The surface we are looking at belongs to the Arf-GAP domain of UBA domain-containing protein 3 from Schizosaccharomyces pombe. It runs from an arginine-bearing loop across to a patch of helix and strand. Our binder, an antibody Fv, covers the loop with its heavy chain and the neighbouring patch with its light chain.

Here is the target: ETAIRELVQSVSGNNLCADCSTRGVQWASWNLGIFLCLRCATIHRKLGTHVSKVKSISLDEWSNDQIEKMKHWGNINANRYWNPNPLSHPLPTNALSDEHVMEKYIRDKYERKLFLDENHSTN

And here is the starting design: VH: QVQLVQSGAEVKKPGASVKVSCKASGYTFQGYYINWMRQAPGQGLEWMGWIDPEYGLLTYADKFQGRVTFTLDTSISTAYMELSRLRSDDTAVYYCARDLDLEFSGIPAYWGQGTLVTVSS VL: DVVMTQSPLSLPVTLGQPASISCRSSQSLLVFLKYNILHWYLQKPGQSPQLLIYLASKRASGVPDRFSGSGSGTDFTLKISRVEAEDVGVYYCMQNLHHPPTFGQGTKLEIK

In silico complex, binder last:
Amino acid sequence: ETAIRELVQSVSGNNLCADCSTRGVQWASWNLGIFLCLRCATIHRKLGTHVSKVKSISLDEWSNDQIEKMKHWGNINANRYWNPNPLSHPLPTNALSDEHVMEKYIRDKYERKLFLDENHSTN
Amino acid sequence: QVQLVQSGAEVKKPGASVKVSCKASGYTFQGYYINWMRQAPGQGLEWMGWIDPEYGLLTYADKFQGRVTFTLDTSISTAYMELSRLRSDDTAVYYCARDLDLEFSGIPAYWGQGTLVTVSS
Amino acid sequence: DVVMTQSPLSLPVTLGQPASISCRSSQSLLVFLKYNILHWYLQKPGQSPQLLIYLASKRASGVPDRFSGSGSGTDFTLKISRVEAEDVGVYYCMQNLHHPPTFGQGTKLEIK
């Protein structure tokens, strides 16, 4: 609803997909607290709801708890957690044109958790 | 009101390059993607790619990778498409188009008038 | 690439009569069990394409309600309840879920 739209427009980083940096972030993973483009959202759906719970910003209803989760995280904060060393794990240059490359990257990031700092707990 | 005005028709020889301009008005230029499409005479539409005028992120269709370049001049709200090493089968009307809105990106909604590029020997 | 197949390719229609155009996608365009990433355009003679329907069923701004879209997954239909002279042109379906975005081959609507 309107509160979620305002988070996209007013909070730095939320207007770019958390995973591929494209605009048109009309989707979100409300448990991860991130805003996503359609393509990355469809990939998140494949991961399963135990990893990522996807819904539409404008077409689905949002509970206050879900809105607060999105306010707490946002794309910049979430990426500081999920990819703290982005130069070590850059988005591959062909990810925007190759769905398999993008899927592998997203699975590595959230399902396999390969980008986390292994020396510090990330609970 | 949203308007996209393109440069005029061009006639080129095989091997040359062409650069088509697309001047936007009636909205914040950097707020929406610009798509490029083409349409060969008597044929259907073919998507060439898009560019983000704010951040410069872009994607080309694989078919055009290596021959097409999208550029911008944000000071005059203008997008450019350059296609190099032209062949006779590049003869087409080239269109720029702004997306419908930020929420449903990738839906070309406001189209320029088209630019005919003819490639003939 | 996702192939979008339209039928018929030529559609002569009597003024005031309904018209129906089919579009079939080689891959499903349905996401999240309810959203279909399929759009319809009309290109009138000598003009640029104009968006008619987006997300399978939503009318673009300024599009008369005699135009409607339906379908899901791989099979989609554009309907015109009463064809008017201004509806003459070529209709395209288009998908942008799968890279690259692709258009159907077009359906030319003419008045008999």

Every structure and every effect on binding that we discuss is computed, not measured. Residues are numbered sequentially along each chain, and each variant is compared with the current lead, initially the starting design.

## Heavy-chain Tyr33Ile

For binding to the target, heavy-chain Tyr33Ile, in CDR-H1, is predicted to be detrimental. The tyrosine rests against target Arg23 and hydrogen-bonds to its backbone. Isoleucine has no hydroxyl for that bond, a plausible cost, although this variant cannot be placed reliably on the target.

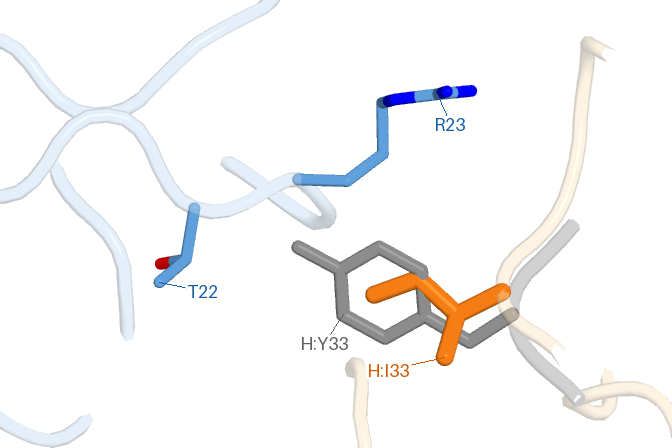
Heavy-chain Tyr33Ile beside target Thr22 and Arg23, with the old side chain gray, the new one orange and target residues blue. These views use one predicted model apiece and draw its polar contacts as dashes; some don't hold up in repeat predictions, and the text doesn't count them.

## Heavy-chain Glu54Tyr

Once heavy-chain Glu54Tyr is made, the binder is expected to grip more loosely than the current lead. This CDR-H2 glutamate only grazes target Arg23. Its negative charge may still help near the arginine, but without a trustworthy model of the tyrosine complex, that remains an inference.

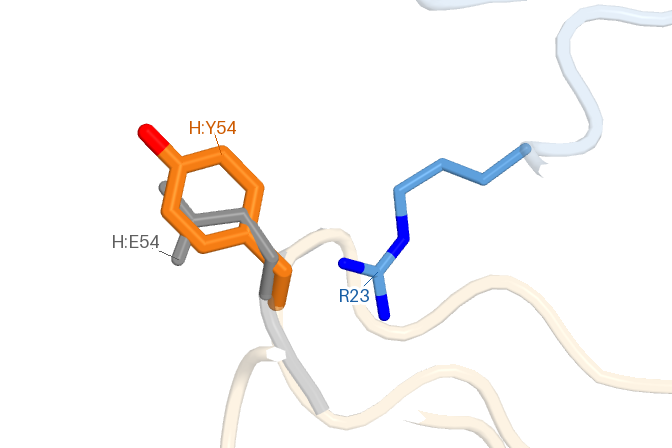
Heavy-chain Glu54Tyr beside target Arg23.

## Light-chain Ile37Leu

After light-chain Ile37Leu, in CDR-L1, the predicted affinity is lower. The isoleucine sits against target Leu38, and leucine is just as large and hydrophobic, only differently branched. The variant's placement is uncertain, so the contacts don't explain the loss.

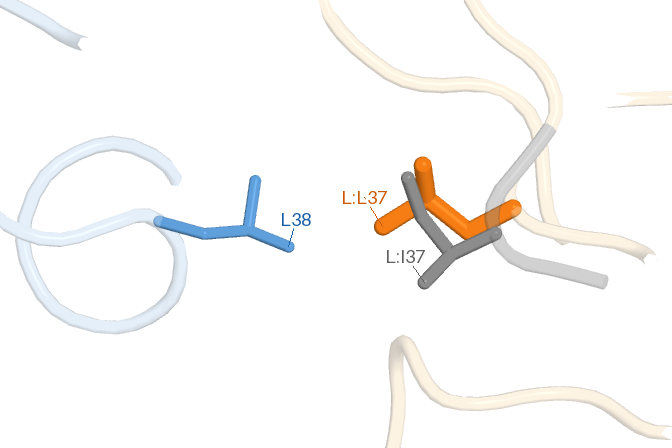
Light-chain Ile37Leu beside target Leu38.

## Heavy-chain Leu102Pro

We would expect the heavy-chain Leu102Pro variant to bind more tightly, and it becomes the current lead. Either residue at this CDR-H3 position makes a backbone-to-backbone hydrogen bond with target Gly24. Elsewhere, heavy-chain Glu54 gains a salt bridge to target Arg23 and heavy-chain Asp52 packs against that arginine, while heavy-chain Leu57 leaves target Ser21. Proline restricts the backbone, so it may hold the loop in a shape suited to binding.

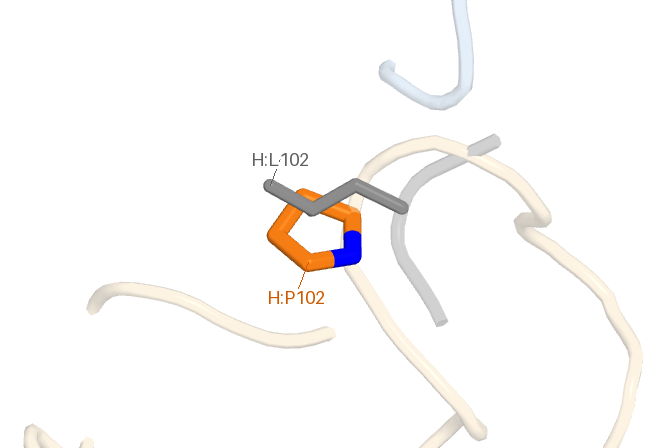
Heavy-chain Leu102Pro, with no target residue close enough to be drawn.

## Heavy-chain Tyr55Leu

Heavy-chain Tyr55Leu, in CDR-H2, is computed to harm binding. The tyrosine lies against target Leu16. Leucine keeps the hydrophobic character but lacks the broad ring, which may be needed to cover this spot. No dependable bound arrangement emerges to confirm that.

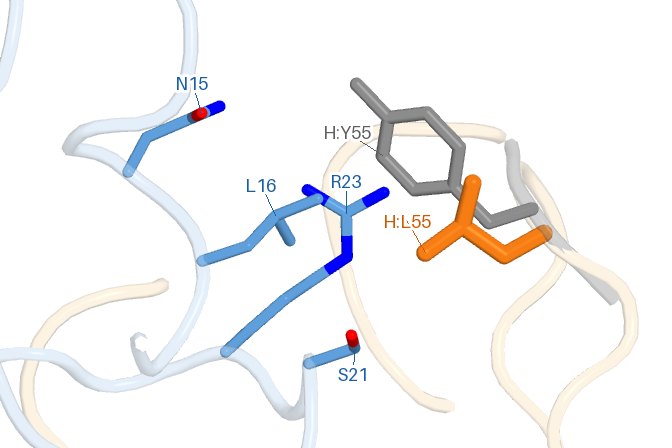
Heavy-chain Tyr55Leu among target Asn15, Leu16, Ser21 and Arg23.

## Light-chain Leu33Glu

With light-chain Leu33Glu in place, the binder is predicted to grip more tightly. The leucine, in CDR-L1, has no consistent partner, whereas glutamate forms a salt bridge with target Arg45. That new charge pair probably explains the gain, and heavy-chain Leu57 also recovers its contact with target Ser21. We carry this mutation forward alongside heavy-chain Leu102Pro.

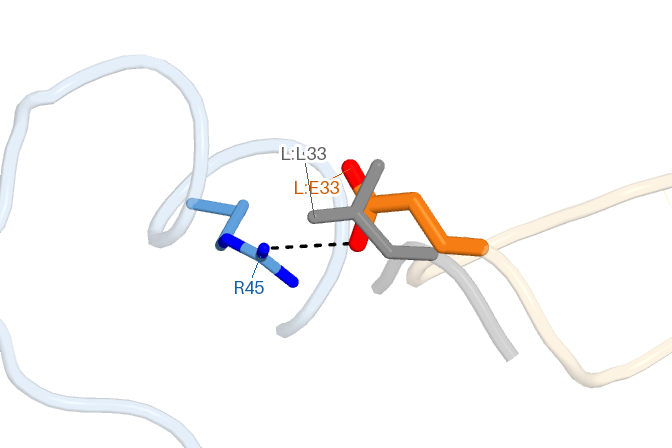
Light-chain Leu33Glu beside target Arg45.

## Light-chain Ile37Leu, revisited

After light-chain Ile37Leu on this updated lead, the modelled affinity is about the same. Leucine keeps the contact with target Leu38. The backbones of light-chain Asn96 and Leu97 gain hydrogen bonds to target Arg39, and heavy-chain Thr59 meets target Leu96, but light-chain Phe32 loses target Val54. Leucine shows no advantage in either background, so isoleucine stays.

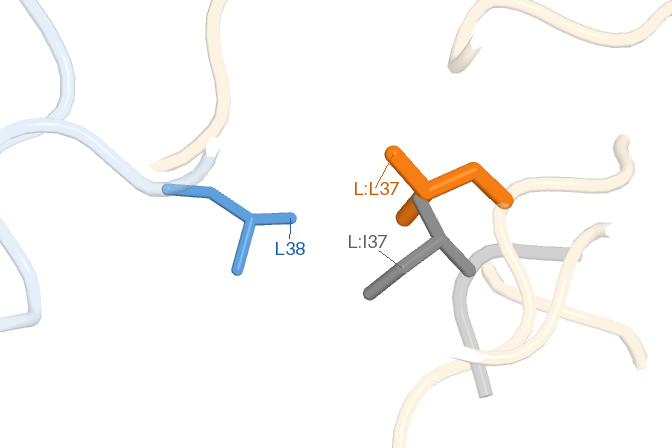
Light-chain Ile37Leu next to target Leu38.

## Heavy-chain Tyr33Ile, revisited

We would expect heavy-chain Tyr33Ile, made on the current lead, to bind more weakly. This time we can see that isoleucine still touches target Arg23 but loses the hydrogen bond to its backbone. New bonds elsewhere, to target Asn15 and Arg39, apparently don't compensate. Both isoleucine variants suggest that the tyrosine's hydroxyl matters.

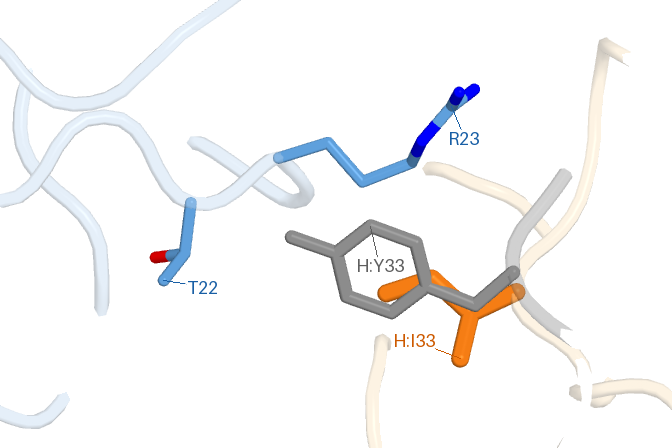
Heavy-chain Tyr33Ile next to target Thr22 and Arg23.

## Heavy-chain Tyr55Asn

For binding, heavy-chain Tyr55Asn is predicted to be detrimental. In the current lead, the tyrosine spans target Leu16 and Arg23, while the small, polar asparagine only brushes Leu16. Several other heavy-chain contacts shift, but lost packing is the simplest explanation.

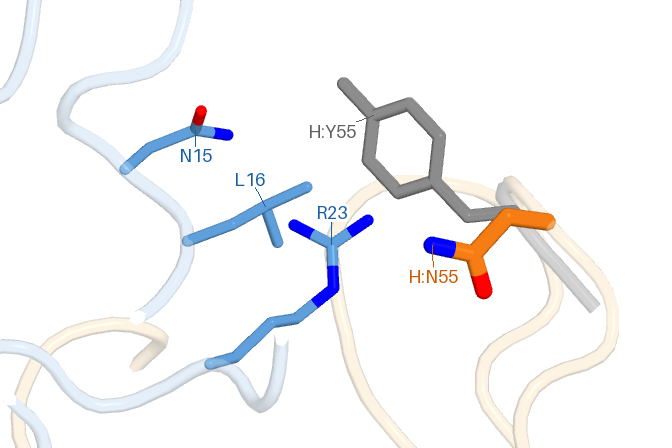
Heavy-chain Tyr55Asn among target Asn15, Leu16 and Arg23.

## Heavy-chain Gly31Tyr

Once heavy-chain Gly31Tyr is made, the computed grip is about as tight as before. This CDR-H1 glycine hydrogen-bonds to target Arg23 through its backbone, and tyrosine makes only glancing contact there. The bond seems dispensable and the ring finds little to do, so glycine stays.

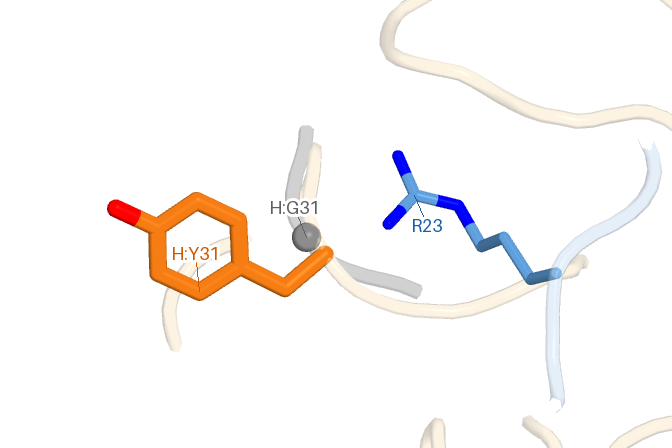
Heavy-chain Gly31Tyr beside target Arg23.

## Heavy-chain Tyr55Leu, revisited

After heavy-chain Tyr55Leu on the current lead, the predicted affinity is lower. Leucine retains target Leu16 but gives up Arg23. Heavy-chain Gln30 also loses its backbone bond to that arginine, and heavy-chain Leu57 leaves target Ser21, though some new packing appears elsewhere. Taken with the asparagine result, this suggests that the ring's size and shape count, beyond simple hydrophobicity.

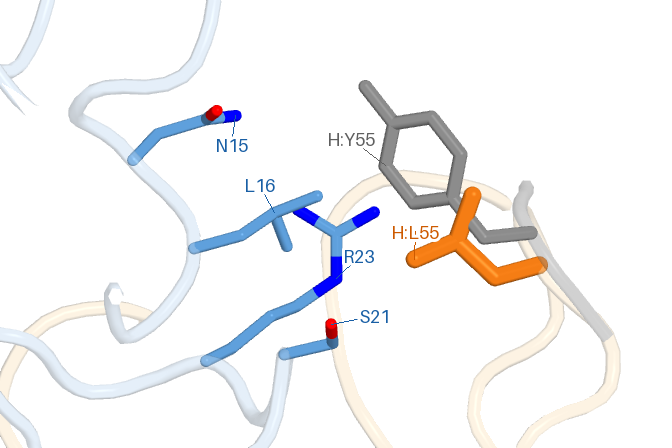
Heavy-chain Tyr55Leu with target Asn15, Leu16, Ser21 and Arg23.

## Light-chain Phe32Tyr

We would expect the light-chain Phe32Tyr variant to bind more weakly. This CDR-L1 phenylalanine nestles among target Trp27, Ala41, Thr42, Arg45 and Val54. Tyrosine hydrogen-bonds to target Asp60 and the backbones of Val54 and Ser56, but leaves Ala41 and Thr42, and light-chain Glu33 loses its salt bridge to target Arg45. Satisfying the hydroxyl seems to pull the ring from a better position.

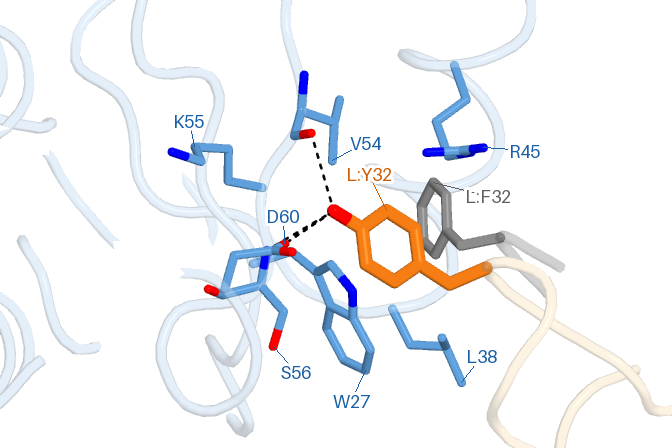
Light-chain Phe32Tyr with target residues including Trp27, Arg45, Val54, Ser56 and Asp60.

## Heavy-chain Ser105Gln

Heavy-chain Ser105Gln, in CDR-H3, is modelled as neutral for binding. Serine touches target Arg23 and hydrogen-bonds to its backbone. Glutamine bonds to target Thr22 instead, and heavy-chain Glu54 loses its salt bridge to target Arg23. The exchange appears roughly even and is not kept.

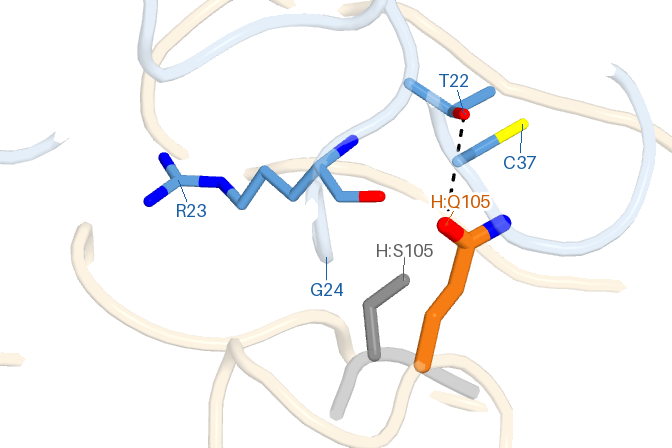
Heavy-chain Ser105Gln among target Thr22, Arg23, Gly24 and Cys37.

## Light-chain His99Asn

With light-chain His99Asn, the binder is predicted to grip far more loosely. The CDR-L3 histidine leans on target Ser97. Asparagine contacts target Arg39 and bonds to the backbones of target Leu96 and Ser97, which looks attractive locally. But despite further gains elsewhere, heavy-chain Glu54 and Ser105 lose their polar links to target Arg23, and heavy-chain Leu57 leaves target Ser21. The cost may therefore lie across the interface, in how the heavy chain sits.

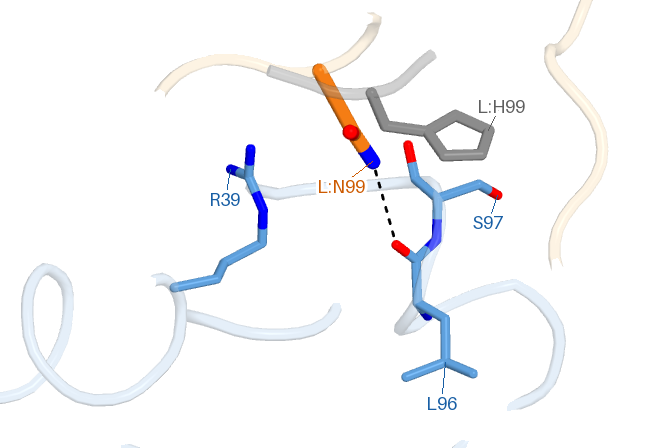
Light-chain His99Asn among target Arg39, Leu96 and Ser97.

## Heavy-chain Asp52Pro

After heavy-chain Asp52Pro, the computed affinity is far lower. This CDR-H2 aspartate lies against target Arg23 and forms a salt bridge with it. Proline removes the charge and could also distort the loop. With no reliable bound structure, we cannot separate those effects.

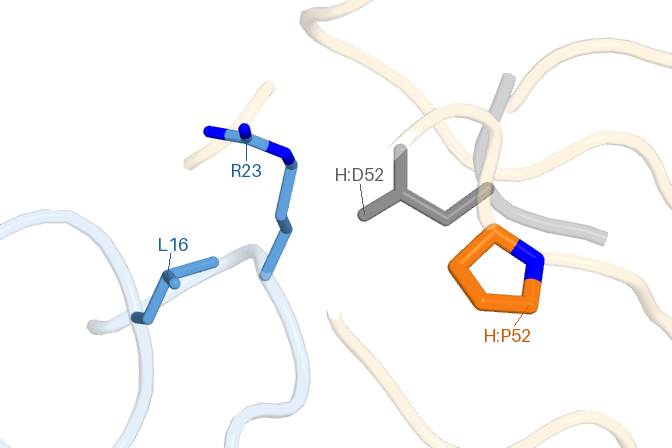
Heavy-chain Asp52Pro beside target Leu16 and Arg23.

## Heavy-chain Glu103Thr

We would expect the heavy-chain Glu103Thr variant to bind about as tightly as the current lead. In CDR-H3, glutamate hydrogen-bonds to target Gln9 and rests on target Gln26. The shorter threonine concentrates on Gln26, bonding through both backbone and side chain. One polar arrangement seems to substitute for another, and the lead keeps glutamate.

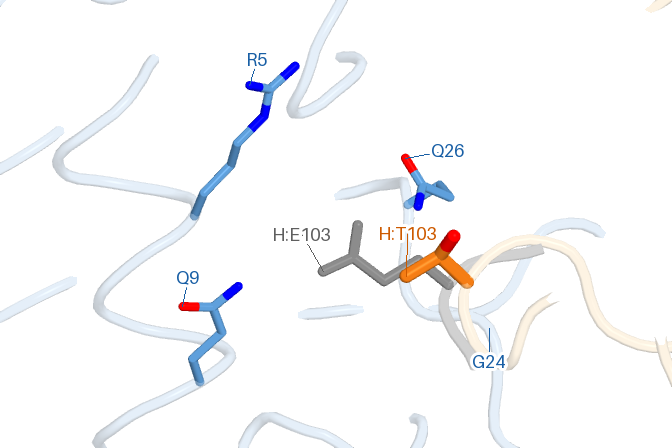
Heavy-chain Glu103Thr among target Arg5, Gln9, Gly24 and Gln26.

## Heavy-chain Ser105Pro

For binding, heavy-chain Ser105Pro is predicted to be beneficial, and it joins the current lead. Proline gives up serine's hydrogen bond to the backbone of target Arg23, but fits against both Arg23 and Gly24. Glutamine also dropped that bond without a net penalty. Proline's advantage probably comes from close packing, a stiffer CDR-H3, or both.

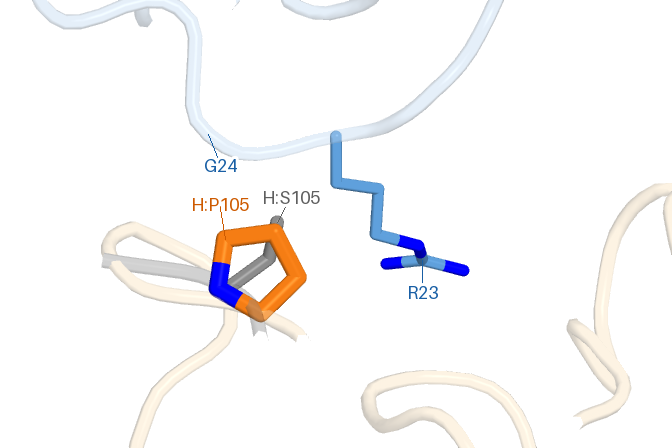
Heavy-chain Ser105Pro beside target Arg23 and Gly24.

## Heavy-chain Leu57Asn

Once heavy-chain Leu57Asn is made, the modelled grip is looser. This CDR-H2 leucine bridges target Ser21, Thr22 and Leu96. Asparagine trades that packing for a hydrogen bond to the Ser21 backbone, and heavy-chain Glu54 loses its salt bridge to target Arg23. Added contacts with target Asn15 and Thr42 apparently cannot make up the difference.

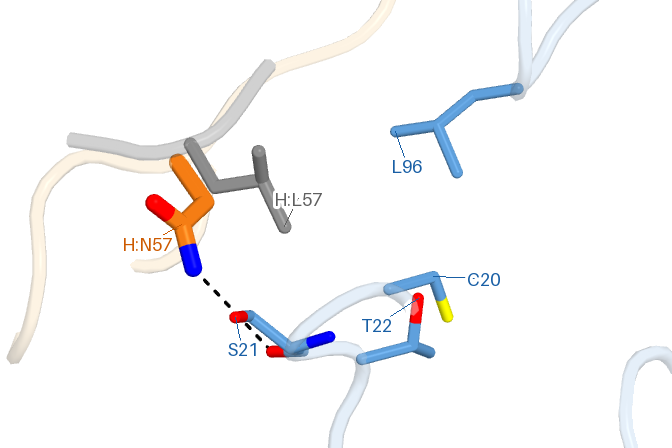
Heavy-chain Leu57Asn among target Cys20, Ser21, Thr22 and Leu96.

## Heavy-chain Asp52Tyr

After heavy-chain Asp52Tyr, the predicted affinity is far lower. A bulky, neutral ring replaces the acid that pairs with target Arg23, and no convincing complex emerges. Since residues as different as proline and tyrosine both cost so much, the lost salt bridge is the likely common cause.

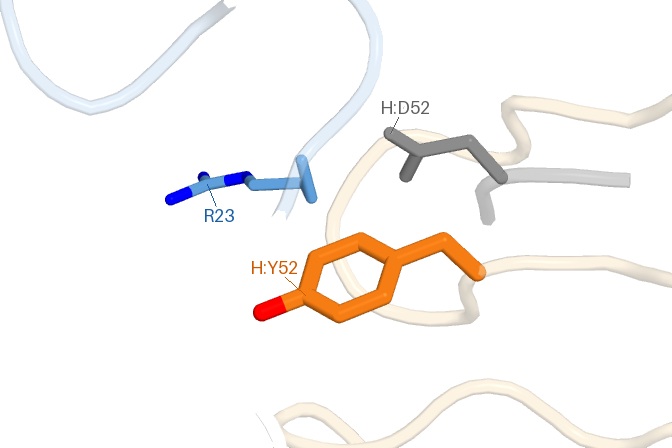
Heavy-chain Asp52Tyr beside target Arg23.

## What this target wants

The best design overall carries heavy-chain Leu102Pro and Ser105Pro with light-chain Leu33Glu. It is predicted to bind far better than the start, with moderate confidence in the modelled interface.

Here is its sequence: VH: QVQLVQSGAEVKKPGASVKVSCKASGYTFQGYYINWMRQAPGQGLEWMGWIDPEYGLLTYADKFQGRVTFTLDTSISTAYMELSRLRSDDTAVYYCARDLDPEFPGIPAYWGQGTLVTVSS VL: DVVMTQSPLSLPVTLGQPASISCRSSQSLLVFEKYNILHWYLQKPGQSPQLLIYLASKRASGVPDRFSGSGSGTDFTLKISRVEAEDVGVYYCMQNLHHPPTFGQGTKLEIK

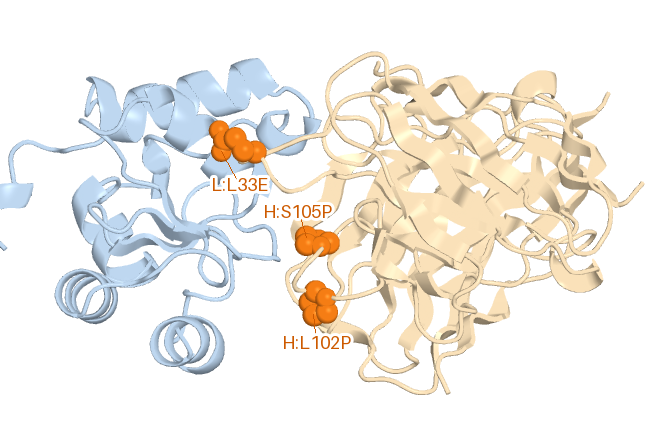
The whole final complex, with the target pale blue, the binder pale orange and side chains that differ from the start as orange spheres.

Above all, the predictions favor surrounding target Arg23. That means acids at heavy-chain positions 52 and 54, especially Asp52, and tyrosines at heavy-chain 33 and 55. Nearby, they favor hydrophobic heavy-chain Leu57, and prolines at heavy-chain 102 and 105 where CDR-H3 meets target Gly24. Heavy-chain positions 31 and 103 each tolerate the one alternative tried.

On the neighbouring patch, they favor the plain aromatic ring of light-chain Phe32, an acid at light-chain 33 facing target Arg45, and light-chain Ile37 against target Leu38. They also strongly prefer light-chain His99 to asparagine beside target Ser97.

What they advise against is removing the acids and rings around target Arg23, or trading good packing for extra hydrogen bonds. Several variants gain such bonds and still lose predicted affinity, so judge each mutation by what happens across the whole interface.